A protein surface that mixes hydrocarbon with charge poses a chemical problem: a binder must cover nonpolar groups without stranding polar ones away from water. The site considered here, on 3,4-dihydroxy-2-butanone 4-phosphate synthase, was such a surface, and the binder was a 93-residue minibinder. All structures and binding outcomes below were predicted, not measured.

Target sequence: MVFATIENALKVIASGGMVIVVDDEGRENEGDVVMAAEFATTEALTFMVSRCRGIVCAPMPEPFARRLELPLMVERNTDSMKTAFTVSVDLIAGITTGVSAAERALTLRALAAPETKADSLARPGHIFPLIARQGGVEERAGHTEAAVDLAELAGLSPVGIICEILKDDGSMARRADLEIFARDNGLVIISIADLIAWKARKTLQFQYVRPSLVA

Starting binder: MRYRLDLSSDEDIKEYYRLRRRLGRFLNRREAAGDLAVDPIDAIPVFTLPPDVEVVLDYLIENGAVDPDDVTVDEFYDGLEDGDEEFFDDLLR

The starting design, the first lead, laid helix 1 against target P63, F64 and E152, and helix 2 against target L10, L153, W198 and F206. Each mutant was made from the current lead and compared with it.

## Mutant 1: I41N

Within the binder, I41N decreased predicted affinity for the target. In helix 2, I41 had rested against target L10 and K11. The mutant could not be placed with confidence, so its contacts were unknown, but a polar amide plausibly suited that hydrocarbon patch poorly. I41 stayed.

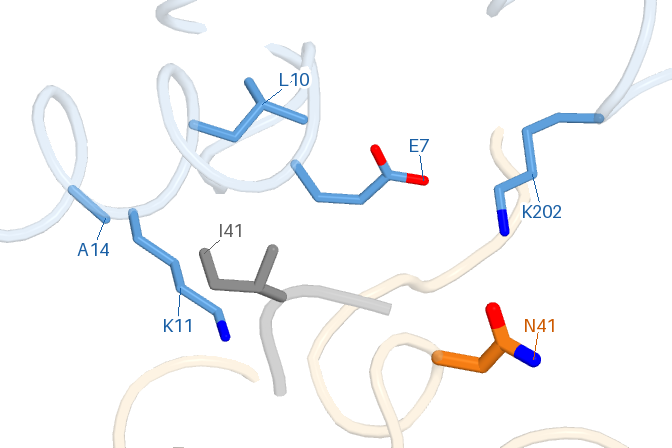
I41N laid onto the earlier design's pose, with the old side chain gray, the new one orange, and target E7, L10, K11, A14 and K202 blue. Here and below, any dashes link polar atoms that lie close in one sampled model; a bond that most other predictions lack is treated as absent in the text.

## Mutant 2: D10I

The D10I substitution was predicted to hurt binding. D10, in helix 1, had formed a salt bridge with target R66. No reliable pose emerged for the mutant, but removing the charge was a likely cause. D10 was retained.

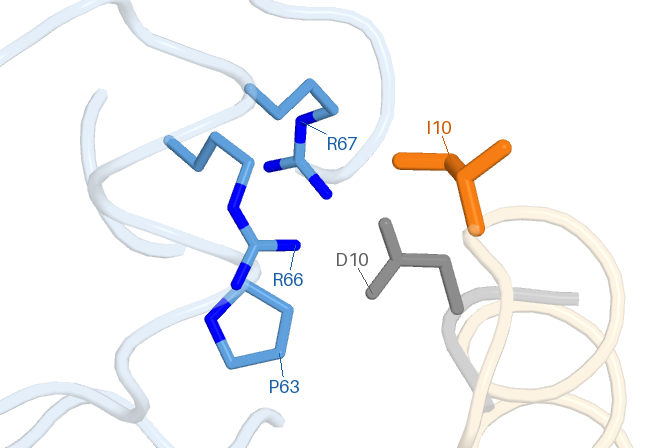
D10I laid onto the earlier design's pose, near target P63, R66 and R67.

## Mutant 3: K14M

Modelled binding under K14M was greatly improved. K14, in helix 1, had lacked a steady partner, whereas methionine lay against target P63, F64 and R67. Its flexible, uncharged chain probably suited the proline and aromatic rings better than a cation beside R67. The binder also shifted, with I41 gaining target W198 and I44 losing target A154. This mutant became the current lead.

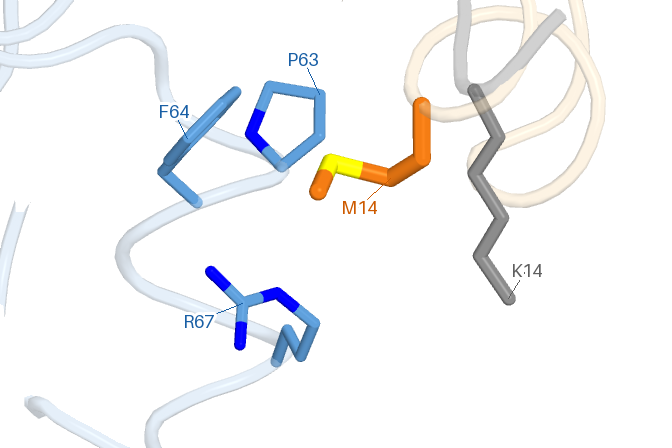
K14M beside target P63, F64 and R67.

## Mutant 4: R21Y and D58M

Together, R21Y and D58M left predicted affinity essentially unaltered. In helix 1, tyrosine kept the contact with target L156 but lost S157 and the salt bridge to E38. M58, in helix 3, only grazed target P211, and binder I41 lost target W198. The salt bridge appeared dispensable, unless the substitutions offset each other. Neither was kept.

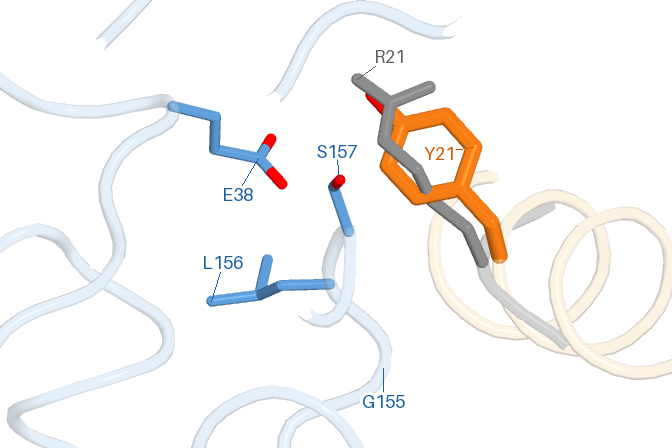
R21Y near target E38, G155, L156 and S157.

## Mutant 5: I44L

The I44L substitution was neutral for computed binding. Although the pose shifted, either isomer at this helix 2 position met target G155, suggesting that the placement of the branch mattered little. The lead was unchanged.

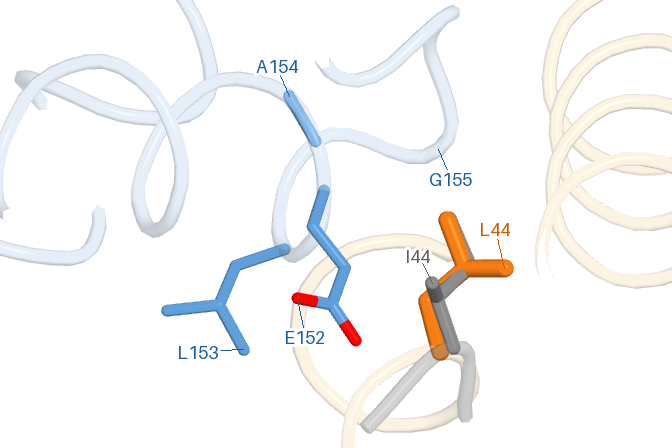
I44L beside target E152, L153, A154 and G155.

## Mutant 6: P45A

Predicted binding under P45A was preserved. In helix 2, proline had touched target L153 and F206, while alanine reached only F206. The binder moved, and its Y17 gained a hydrogen bond to target E152, possibly compensating. Alanine was not carried forward.

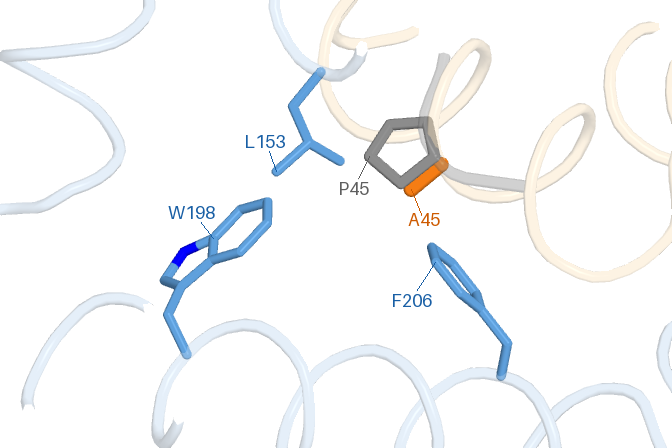
P45A near target L153, W198 and F206.

## Mutant 7: I13L and Y77F

Within the binder, I13L with Y77F did not appreciably alter modelled affinity. In helix 1, leucine met target P63 as isoleucine had, while position 77 in helix 4 had no lasting target contact in either form. Binder M14 lost target R67 at no evident cost. Neither substitution was adopted.

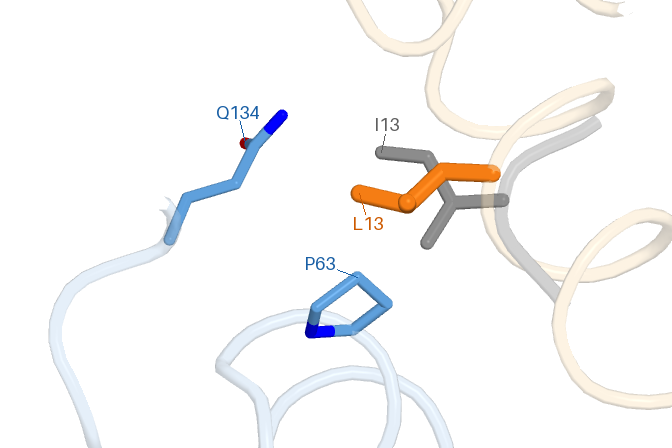
I13L with target P63 and Q134.

## Mutant 8: M14G and I41V

The M14G and I41V pair was predicted to hurt binding severely. Glycine gave up the packing against target P63, F64 and R67, and binder Y17 lost target E152. Valine retained target E7, L10 and K11 but not W198. Glycine, which also destabilizes helices, seemed the likelier cause, although the pair did not separate the effects. The lead stood.

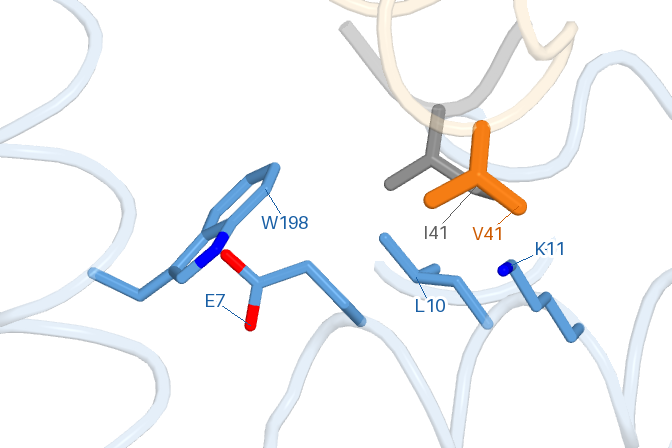
I41V among target E7, L10, K11 and W198.

## Mutant 9: D58Q

Computed binding under D58Q was preserved. Neither side chain at this helix 3 position engaged the target steadily, which probably made the charge unimportant. D58 remained.

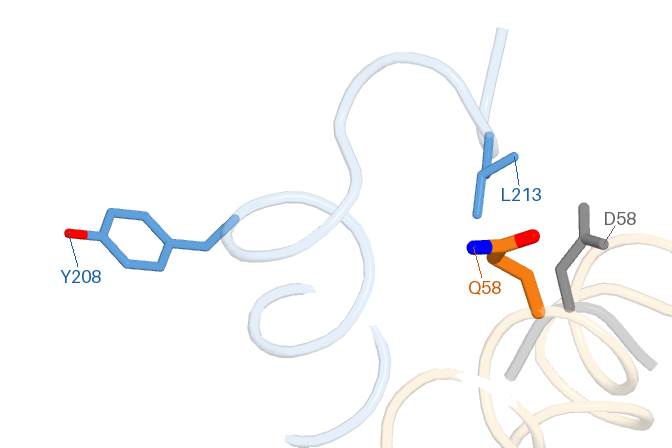
D58Q with target Y208 and L213.

## Mutant 10: R21P

Within the binder, R21P sharply decreased predicted affinity. Proline kept target L156 but lost S157 and the E38 salt bridge, and the pose changed. Tyrosine had shed the same contacts without apparent penalty, so the backbone was the more plausible explanation: proline lacks an amide hydrogen and may have distorted helix 1. R21 stayed.

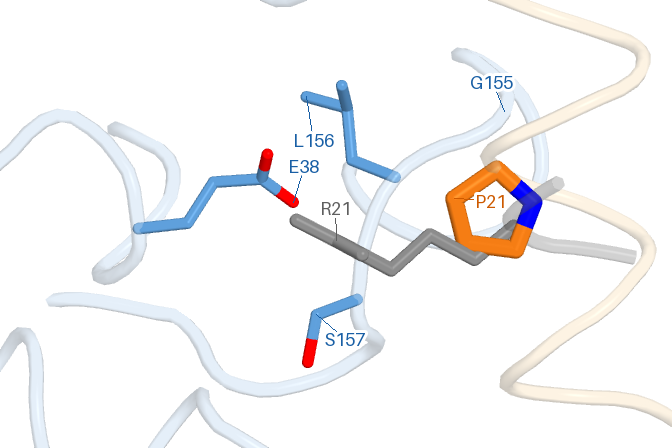
R21P near target E38, G155, L156 and S157.

## Mutant 11: Y17L

The Y17L substitution hurt modelled binding badly. From helix 1, tyrosine had lain against target P61, F64, E152 and P158. Leucine kept all but E152, and binder I41 lost target W198. Those losses alone hardly explained so large a drop; the broad aromatic ring may have filled the space better. Y17 was retained.

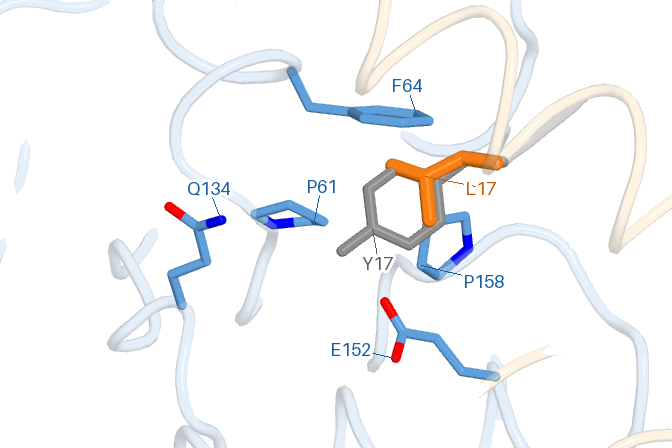
Y17L among target P61, F64, Q134, E152 and P158.

## Mutant 12: D39P

Predicted binding under D39P was impaired. This binder loop residue had formed a salt bridge with target K11, whereas proline found no steady partner. The pose shifted, and binder I41 also lost K11. Either the missing charge or a stiffer loop could have been responsible, and D39 stayed.

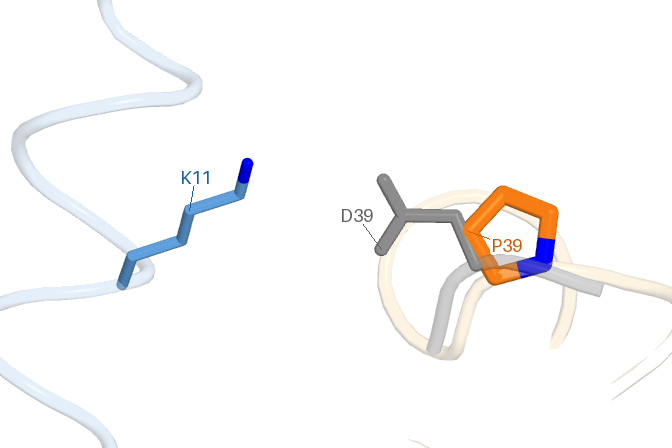
D39P near target K11.

## Mutant 13: P45F

Within the binder, P45F greatly increased predicted affinity. Proline had reached only target L153 and F206; phenylalanine added W198, K199, K202 and T203. The ring probably filled a hollow, lined by aromatic groups and lysine methylenes, that proline and alanine had left open. In the shifted pose, binder D42 gained target F206, binder I44 gained target L153, and binder Y17 lost target E152. This became the current lead, carrying K14M and P45F.

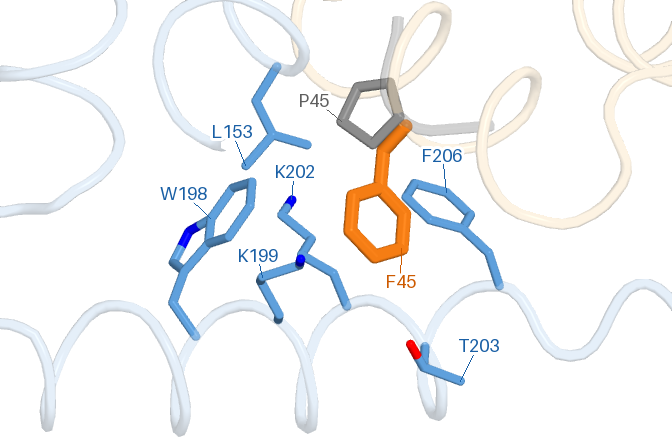
P45F among target L153, W198, K199, K202, T203 and F206.

## Mutant 14: F45R

The F45R substitution was predicted to hurt binding greatly. Arginine hydrogen-bonded to target T203 and the K199 backbone and still touched K199 and F206, but it lost L153, W198 and K202. It also brought positive charge close to K199. Lost packing and repulsion apparently outweighed both the hydrogen bonds and contacts gained elsewhere, such as binder L49 with target T203. F45 remained.

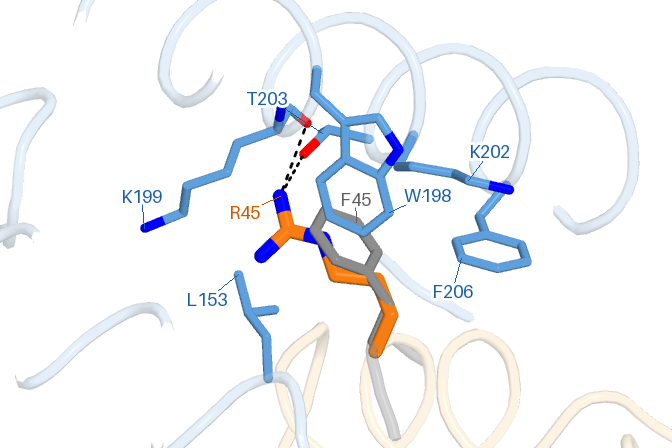
F45R among target L153, W198, K199, K202, T203 and F206.

## Mutant 15: I13A and N28R

Modelled binding under I13A and N28R, both in helix 1, was improved. Alanine still met target P63. Asparagine had only brushed target A14 and A154, whereas the longer arginine hydrogen-bonded to the backbone of A154 and G155. Binder D10 and Y17 gained packing against target P63, and D10 against target R66, while binder I41 lost target E7.

The new hydrogen bonds may have helped, as may a closer approach allowed by alanine, but neither substitution was tested alone. Both entered the current lead.

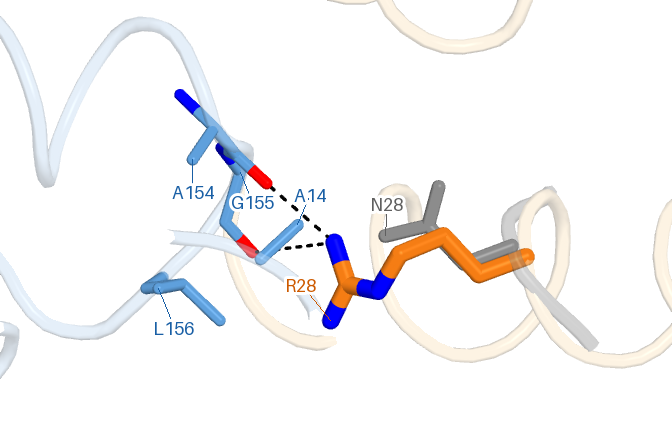
N28R near target A14, A154, G155 and L156.

## Mutant 16: I44F and P50S

Together, I44F and P50S decreased computed affinity. Phenylalanine added target A154 to the existing L153 and G155 contacts, while serine, in a binder loop, scarcely reached target L213, where proline had rested. Binder Y16 and R20 gained hydrogen bonds to target E152, but binder Y17, R18 and I41 lost target P63, P114 and K11, respectively. Added bulk, a looser loop or both may have unsettled the interface. Neither substitution was kept.

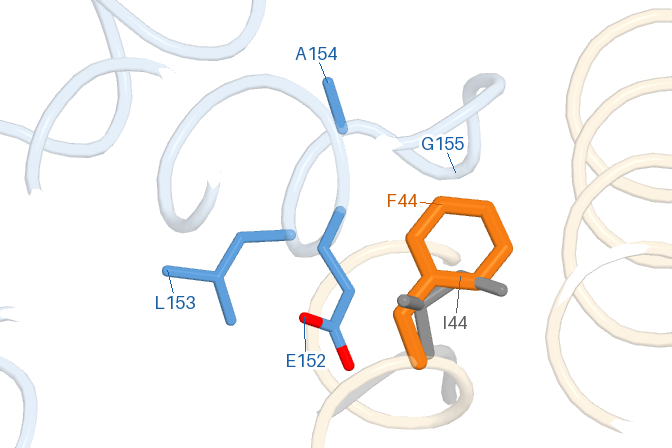
I44F beside target E152, L153, A154 and G155.

## The final design

Mutant 15 was the best overall. It carried I13A, K14M, N28R and P45F, and was predicted to bind far better than the start, through a confidently modelled interface.

Final binder: MRYRLDLSSDEDAMEYYRLRRRLGRFLRRREAAGDLAVDPIDAIFVFTLPPDVEVVLDYLIENGAVDPDDVTVDEFYDGLEDGDEEFFDDLLR

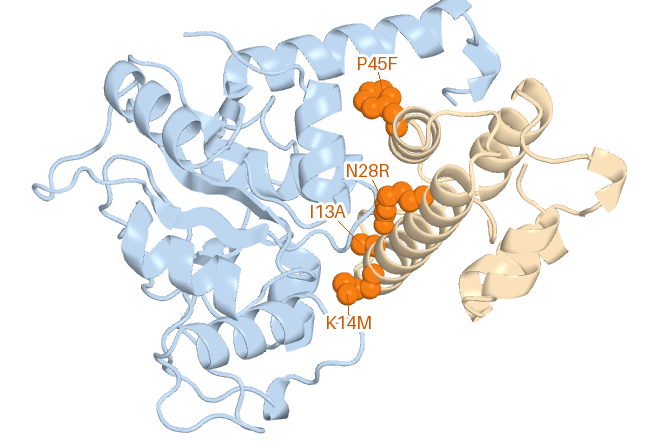
The whole final complex, with the target pale blue, the binder pale orange and side chains that differ from the start as orange spheres.

## What the target wanted

The predictions favored substantial, largely nonpolar side chains at three binder positions: methionine at 14 against target P63 and F64, tyrosine at 17 against target P61, F64 and P158, and phenylalanine at 45 among target L153, W198 and F206. Isoleucine at 41 supported them by covering target L10 and K11.

Around this packing, the models favored aspartates at binder positions 10 and 39, facing target R66 and K11, and the combination of a small residue at 13 with an arginine at 28 that reached the target backbone. Binder positions 58 and 77 appeared tolerant, as did 21 toward tyrosine and 44 toward leucine.

The predictions argued against proline at binder position 21 or 39, asparagine at 41, leucine at 17, and arginine at 45 beside target K199. They also disfavored M14G with I41V and I44F with P50S, each judged only as a pair.